Side-chain changes in a nanobody against a bacterial replication protein

The target was a bacterial replication protein, possibly a single domain of it: MNSEPSLTSTSAPALPIHWIESLFQRMTFAYGAKFADQWKGIDPDGLKRHWAEKLAGLTGEQLKAGVAKLDTLDWPPSLPQFIRLCKPTVEAVAAYYEALAGIEARKRGEMGKWSHPAIFWAATPMAYDFDQMTYSQIKHRWERALDEQLDKGEWRDIPKPVLALPEPGKTGLSREKAAQLVKDYGAEGVVKSATSKTDHKHWAKKIKARQKRGDKSLTLIQIKFADEALVGADA

The starting nanobody, numbered sequentially rather than by an antibody scheme, was: QLQLVESGGGLVQAGGSLRLSCTASNSYYVIGWFRQGPGKEREFVAYISVIFDLTYYADSVKGRFTISRDNAKNTLYLQMNSLKSEDTAVYYCAAITSLRNMDFNVWGKGTRVTVSS

The two are predicted to dock like this:
């Protein structure tokens, strides 16, 4: 029986199931009984579907890197661990200086240059500390925050900066009110971002947008994959 | 910039065999074959995923066609056996260079295969 990648998918955009089957076969050859025991008692079809969905957000270079590193572990990885293998190693010192520059840019109302969303989200809770401390004072906490963010594998969009208020005391409004506005904006941003899921179907929506514009380079298979990925969007 | 150049098309008798080649000028994640018969829509034939080192075939060619790859020459092959008149088409090599969209975004010019009875 032929298992076509695009025609049997009933869920959000995902890698073809037979790609996941090949990955699991590699793990079986690399880890033997350790891999079999790891997932014993788990619905194999549901497991494959879940991995197919979660890995769909990775780039080809990220997947290639993860597969290449697979044999370096003593134990077969969990899904989060495999995604971590797929992610680039981020130099903590370089990321710190990138974050420092980005935080300063955001005080001026600019977005900042963020090479990876994990750097932004690791730095945001520590922005006050970046202003008050040297790298040597913050290093341990920074490295831990960065590692924790990199392990998540998904991040909300980097929000637009809040416009800086005049220097404290210039308006008569007080620093308390300005601080409350920033706090409220941050809390609202978190709530709205929490309800705004990662768009796993972004690639398919781009294909449909190209189709609507009359892009003649599109193939019927590309359109079919995009249509299948978006079927559930209306439900 | 990835370029794909097909060769090996031609005229062949029904039941015969033919091998197509596609030379790639650079790297990719997925590479495969599509075909478009006279008056028909382009259809999938077979592909290889380089990342997972696996092959996948359309039902209509399964068991008759074999897709393979020579890494040293960066060349994709399609061995077509037991050819039928329905296999008459222009065969295109195509590749995916970004998995974010699952988009065959690079195409060759095609090579014509005619299967006569």
């Amino acid at each position: 029986m032929n298992s076509e990648p695009s025609l049997t998918s009933t869920s959000a955009p995902a890698l073809p199931i037979h790609w996941i089957e090949s990955l699991f076969q590699r793990m079986t050859f690399a880890y033997g009984a350790k891999f079999a025991d790891q997932w014993k008692g788990i619905d194999p079809d549901g497991l494959k579907r879940h991995w197919a969905e979660k890995l769909a957000g990775l780039t080809g270079e990220q997947l290639k890197a993860g597969v290449a590193k697979l044999d370096t572990l003593d134990w077969p990885p969990s899904l989060p661990q495999f995604i971590r293998l797929c992610k680039p190693t981020v130099e903590a010192v370089a990321a710190y200086y990138e974050a420092l520059a980005g935080i300063e840019a955001r005080k001026r109302g600019e977005m900042g240059k963020w090479s990876h969303p994990a750097i932004f989200w690791a730095a945001t809770p520590m922005a006050y500390d970046f202003d008050q401390m040297t790298y040597s004072q913050i290093k341990h906490r920074w490295e831990r925050a960065l590692d924790e963010q990199l392990d998540k594998g998904e991040w909300r969009d980097i929000p637009k900066p809040v416009l800086a208020l005049p220097e404290p005391g210039k308006t008569g409004l007080s620093r308390e009110k300005a601080a409350q506005l920033v706090k409220d904006y941050g809390a609202e941003g978190v709530v709205k971002s929490a309800t705004s899921k990662t768009d796993h179907k972004h690639w398919a929506k781009k294909i449909k947008a190209r189709q609507k514009r009359g892009d003649k380079s599109l193939t019927l298979i590309q359109i079919k994959f995009a249509d299948e990925a978006l079927v559930g969007a209306d439900a | 910039q990835l370029q794909l150049v097909e060769s090996g098309g031609g005229l062949v008798q029904a039941g015969g065999s033919l091998r197509l080649s596609c030379t790639a000028s650079n790297s990719y994640y997925v590479i495969g074959w599509f075909r478009q018969g006279p008056g028909k829509e382009r259809e999938f034939v077979a592909y290889i995923s380089v990342i997972f080192d696996l092959t996948y075939y359309a039902d209509s060619v399964k068991g008759r066609f074999t897709i393979s790859r020579d890494n040293a020459k960066n060349t994709l092959y399609l061995q077509m056996n037991s050819l039928k008149s329905e296999d008459t088409a222009v065969y295109y090599c195509a590749a995916i260079t970004s998995l974010r969209n699952m988009d065959f975004n690079v195409w060759g010019k095609g090579t014509r295969v005619t299967v006569s009875s």

Nothing here was measured: all structures and effects on binding were computed predictions.

1. The first mutant combined V30A and S49N, and its predicted binding was far worse than that of the starting design. Binder V30 and S49 had both rested against target W19, a helix tryptophan. With one side chain shortened and the other enlarged, the nanobody could not be placed reliably, so the contacts offered no explanation. The starting design remained the running best.

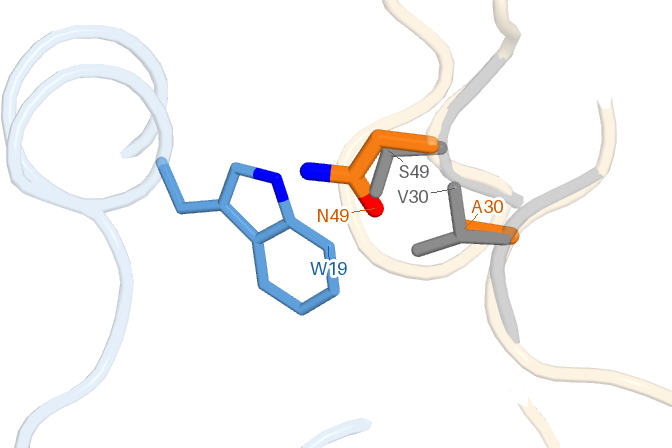
V30A and S49N beside target W19, with the old binder laid onto the new pose, old side chains gray, new ones orange and target residues blue. Here and below, any dashes link polar atoms that lie close in one sampled model; a bond that most other predictions lack is treated as absent in the text.

2. According to the model, D53N with D103G likely weakened binding greatly. Binder D53 had grazed target R26, while binder D103 had no steady partner. The mutant lacked a dependable pose and was dropped. Losing a negative charge near the arginine may have mattered, but so may the backbone flexibility that glycine adds.

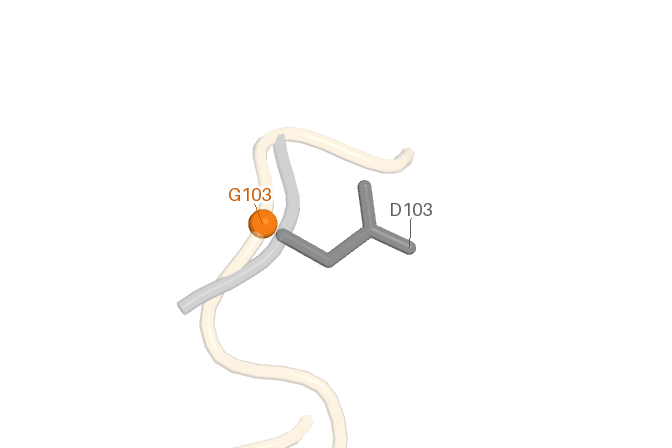
D103G, with the old binder laid onto the new pose and no target residue close enough to draw.

3. For the binder carrying V30A and L54G, predicted association was favored over the running best. Binder A30 still touched target W19. Binder L54 had lain against target H18, W19 and S22, whereas glycine only brushed S22. The pose shifted: binder Y56 left target P5, met W19 and hydrogen-bonded to the H18 backbone, while binder Y29 reached target K64. Trimming bulk plausibly let these tyrosines settle against the helices, although neither mutation was tested alone. Both were carried forward.

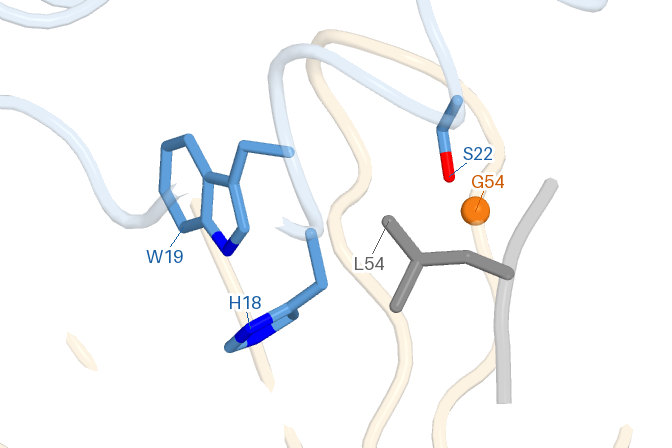
L54G with target H18, W19 and S22.

4. For the I51T and N101L mutant, predicted affinity fell far below the running best. Binder I51 had nestled against target L63 and K64, and binder N101 had made no lasting contact. No reliable pose emerged, and neither mutation was kept. A threonine hydroxyl may suit a leucine neighbor poorly, though the new leucine at binder position 101 could also have contributed.

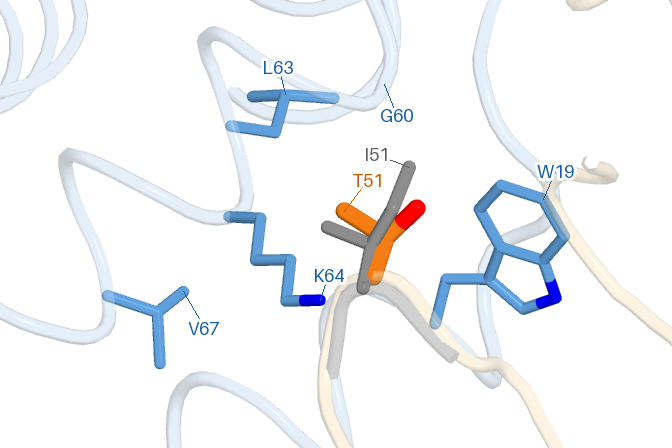
I51T with target W19, G60, L63, K64 and V67.

5. Next came Y47V with M102L: modelled binding worsened sharply. Binder Y47 had pressed against target H18 and W19 and hydrogen-bonded to both, while binder M102 had touched target P16 and W19. Valine has neither the reach nor the hydroxyl of tyrosine, and branched leucine adapts less readily than methionine. Either change might explain why the mutant found no convincing pose. It was set aside.

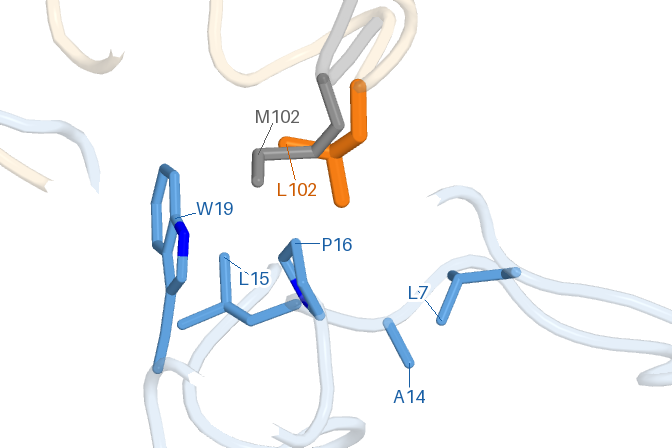
M102L with target L7, A14, L15, P16 and W19.

6. Against the running best, I51V with F52V was predicted to bind better. In a shifted pose, binder V51 retained target L63 and K64 and added W19. Binder F52 had spanned target L15, W19, L23, L63 and V67, whereas valine reached only W19 and S22. The pair thus improved despite covering less hydrophobic surface at position 52, perhaps because position 51 fitted better. Both mutations entered the running best.

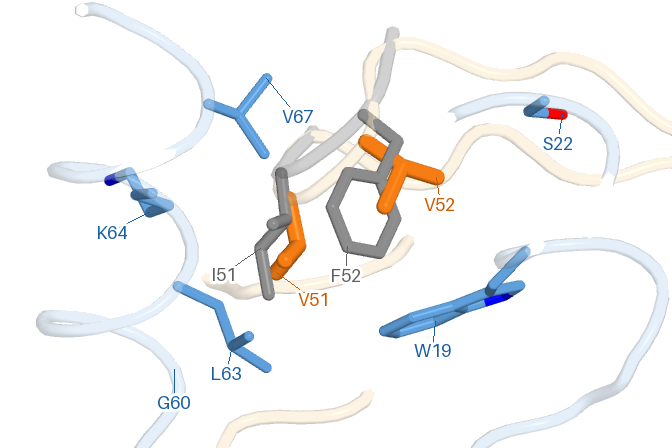
I51V and F52V with target W19, S22, L63, K64 and V67, the old binder overlaid on the new pose.

7. The model indicated that Y47R with Y56M likely diminished binding severely. Both binder tyrosines had lain against target H18 and W19. Y47 had hydrogen-bonded to those two residues, and Y56 to the H18 backbone and target S22. Flexible replacements probably could not reproduce this arrangement of rings and hydroxyls. The mutant had no trustworthy placement and was discarded.

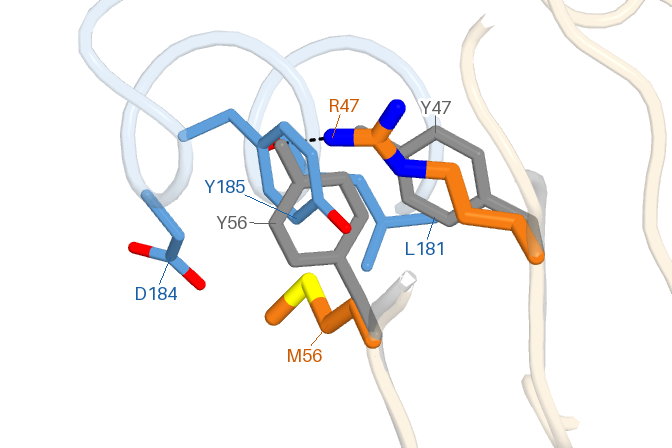
Y47R and Y56M with target L181, D184 and Y185, the old binder overlaid on the new pose.

8. For the binder carrying S49R and N101P, computed association was strongly disfavored relative to the running best. Binder S49 had sat against target W19, while binder N101 had no regular partner. Arginine may have been too large beside the tryptophan, or proline may have distorted its loop. Without a reliable pose the cause stayed open, and the running best stood.

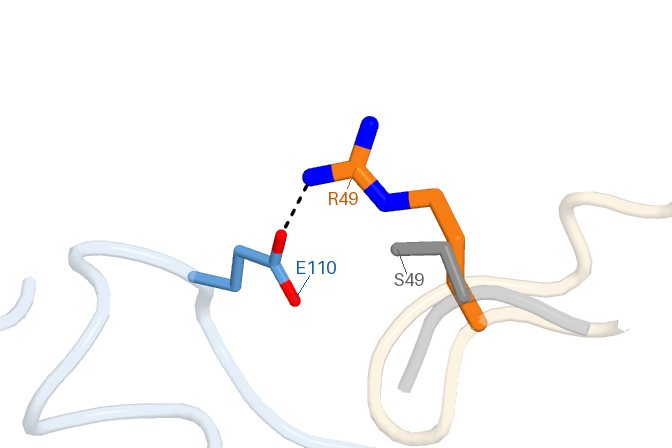
S49R with target E110, the old binder overlaid on the new pose.

9. For the N26G and L99I mutant, predicted affinity stayed about level with the running best. Binder position 26 made no steady contact in either form. Binder L99 had touched target W19 and G60, and isoleucine kept both while adding T59 and L63. Touching more residues therefore did not guarantee a better design, and the pair was not adopted.

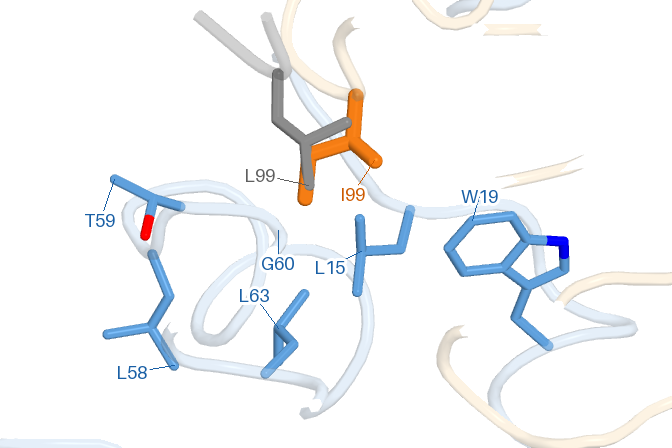
L99I with target L15, W19, L58, T59, G60 and L63.

10. The next pair was Y29F and S49N: predicted binding worsened. Binder F29 stayed against target G60, E61 and K64 but, lacking a hydroxyl, lost the hydrogen bond to E61. Binder N49 touched target W19 as serine had. The pose also moved, so that binder F44 left target E4 and P5, and binder Y47 no longer leaned on target H18. The missing hydrogen bond was a plausible cause, and neither mutation was retained.

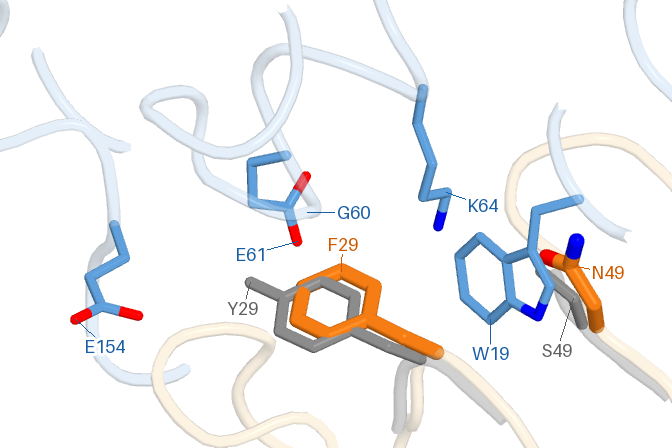
Y29F and S49N with target W19, G60, E61, K64 and E154.

11. Compared with the running best, Y56L with D103L gave far worse predicted binding. Binder L56 touched only target H18, giving up the tyrosine's contact with W19 and its hydrogen bonds to the H18 backbone and S22. Binder D103 had skimmed target T8, whereas leucine met S6. In the shifted pose, the backbones of binder N101 and M102 hydrogen-bonded to target S6, and M102 also to L7, while binder F44 left target E4 and P5. These new bonds apparently could not replace those at the helix, and the mutant was dropped.

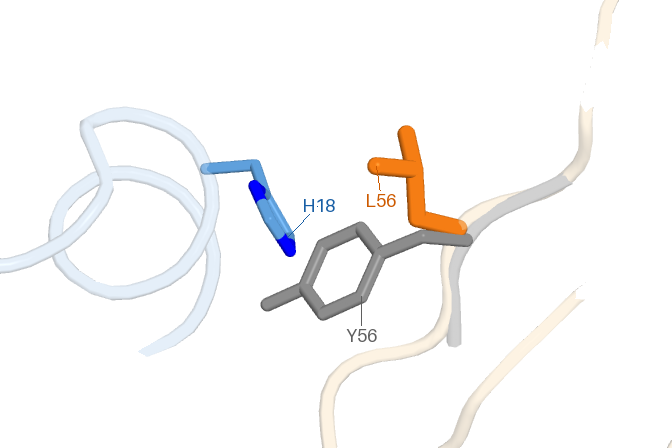
Y56L with target H18, the old binder overlaid on the new pose.

12. By the model's account, S49N with V52F likely enhanced binding. Binder N49 maintained the contact with target W19. Binder V52 had reached only target W19 and S22, while the restored phenylalanine spread across L15, W19, L23, L63 and V67. A large nonpolar ring plausibly suited this hydrophobic patch, though its contribution was not separated from that of asparagine. Both mutations were carried forward.

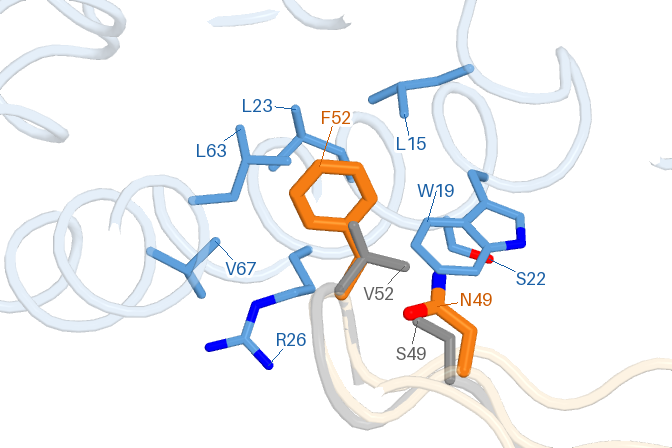
V52F and S49N with target L15, W19, S22, L23, R26, L63 and V67.

13. For the binder carrying Y47L and L99H, modelled association was heavily disfavored relative to the running best. Leucine could not supply the hydrogen bonds from binder Y47 to target H18 and W19. Histidine put a polar ring where binder L99 had met target W19 and G60. Either could have disrupted the fit around the tryptophan. No dependable pose was found, and the running best was unchanged.

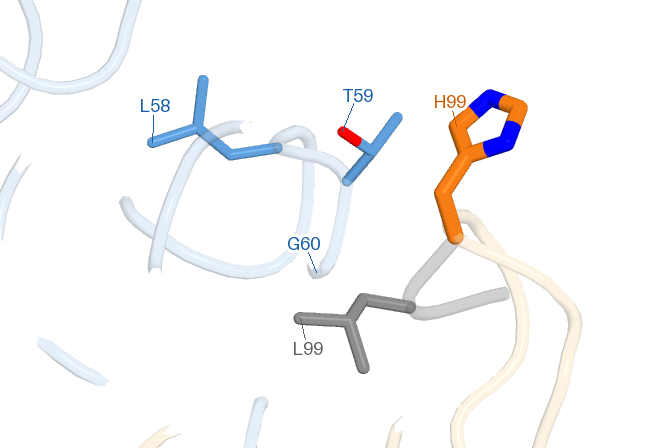
L99H with target L58, T59 and G60, the old binder overlaid on the new pose.

14. For the F52W and R100F mutant, predicted affinity fell steeply from the running best. Binder W52 kept most of the hydrophobic patch but lost target L15. It hydrogen-bonded to the target's W19 backbone and S22 and, through its own backbone, to R26. Binder R100 had grazed target P13, whereas phenylalanine found no steady partner. Elsewhere, binder Y29 lost its bond to target E61 and its contact with K64, and binder D53 lost a salt bridge to target R26, although binder Y56 gained packing against target S22. The larger ring may have won local bonds at the expense of others. The pair was rejected.

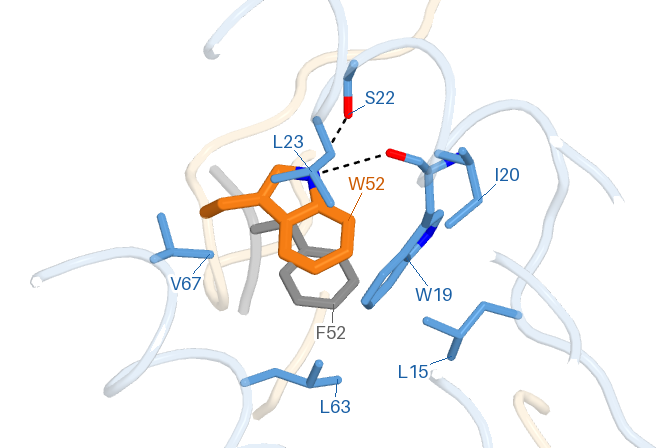
F52W with target L15, W19, S22, L23, L63 and V67, the old binder overlaid on the new pose.

15. Then came L99I with M102P: computed binding worsened. Binder I99 touched target W19 and G60 as leucine had, but proline kept only target P16, where methionine had also reached W19. As the pose shifted, binder V51 lost target W19, binder I96 gained it, and binder R100 hydrogen-bonded to the target G57 backbone. Since L99I had been tolerated in mutant 9, proline was the likelier cause. Neither mutation was kept.

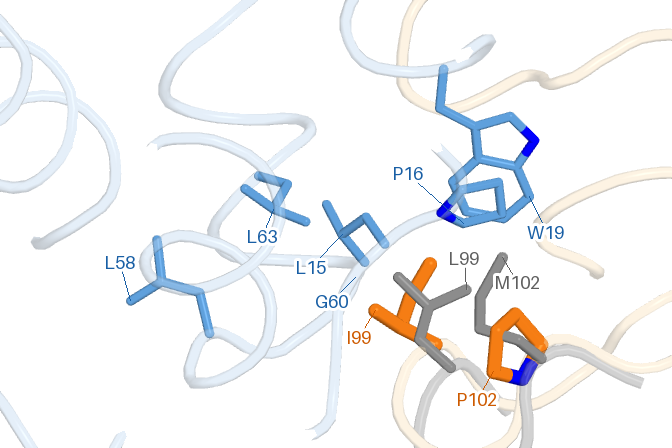
L99I and M102P with target L15, P16, W19, G60 and L63, the old binder overlaid on the new pose.

16. Set against the running best, Y29G with Y47F was predicted to bind far worse. Glycine removed the binder ring that had lain along target G60 and K64, together with its hydrogen bond to E61. Phenylalanine preserved the ring at binder position 47 but had no hydroxyl to offer target H18 and W19. The mutant could not be placed with confidence, the two losses could not be weighed separately, and the running best stood.

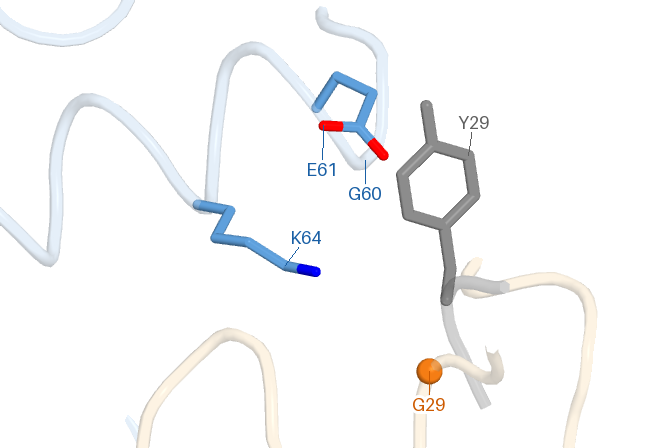
Y29G with target G60, E61 and K64.

The overall best was mutant 12, which differed from the start by V30A, S49N, I51V and L54G and was predicted to bind far better, with a confidently modelled interface: QLQLVESGGGLVQAGGSLRLSCTASNSYYAIGWFRQGPGKEREFVAYINVVFDGTYYADSVKGRFTISRDNAKNTLYLQMNSLKSEDTAVYYCAAITSLRNMDFNVWGKGTRVTVSS

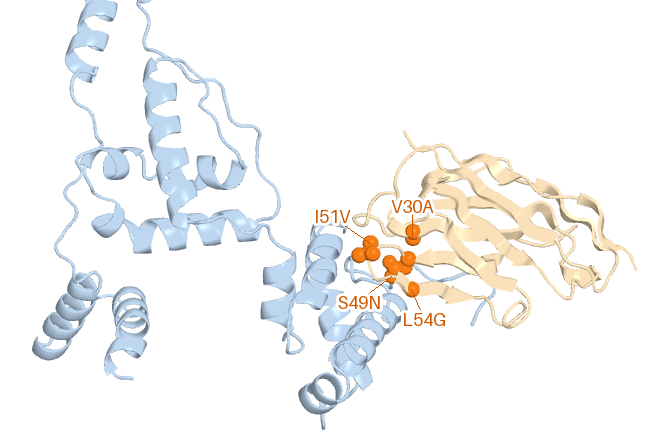
The whole final complex, with the target pale blue, the binder pale orange and side chains that differ from the start as orange spheres.

The predictions favored a binder that surrounded target W19 and covered the neighboring hydrophobic helix surface. In the best design, compact A30, N49 and V51 and the longer nonpolar L99 and M102 all met that tryptophan, while G54 probably left room for a close approach. Binder F52 extended over target L15, L23, L63 and V67, though valine there had also appeared in an improved mutant. Polar anchors completed the interface: tyrosine at binder position 29 for target E61, at 47 for H18 and W19, and at 56 for the H18 backbone and S22, plus aspartate at 53 for R26.

The predictions disfavored mutants that replaced those tyrosines or that aspartate, put polar residues at binder position 51 or 99, introduced arginine at 49 or tryptophan at 52, or exchanged the methionine at 102. Because mutations always came in pairs, these preferences remained inferences. Overall, the predictions favored a snug fit around target W19 with the tyrosine hydrogen bonds intact over simply adding contacts.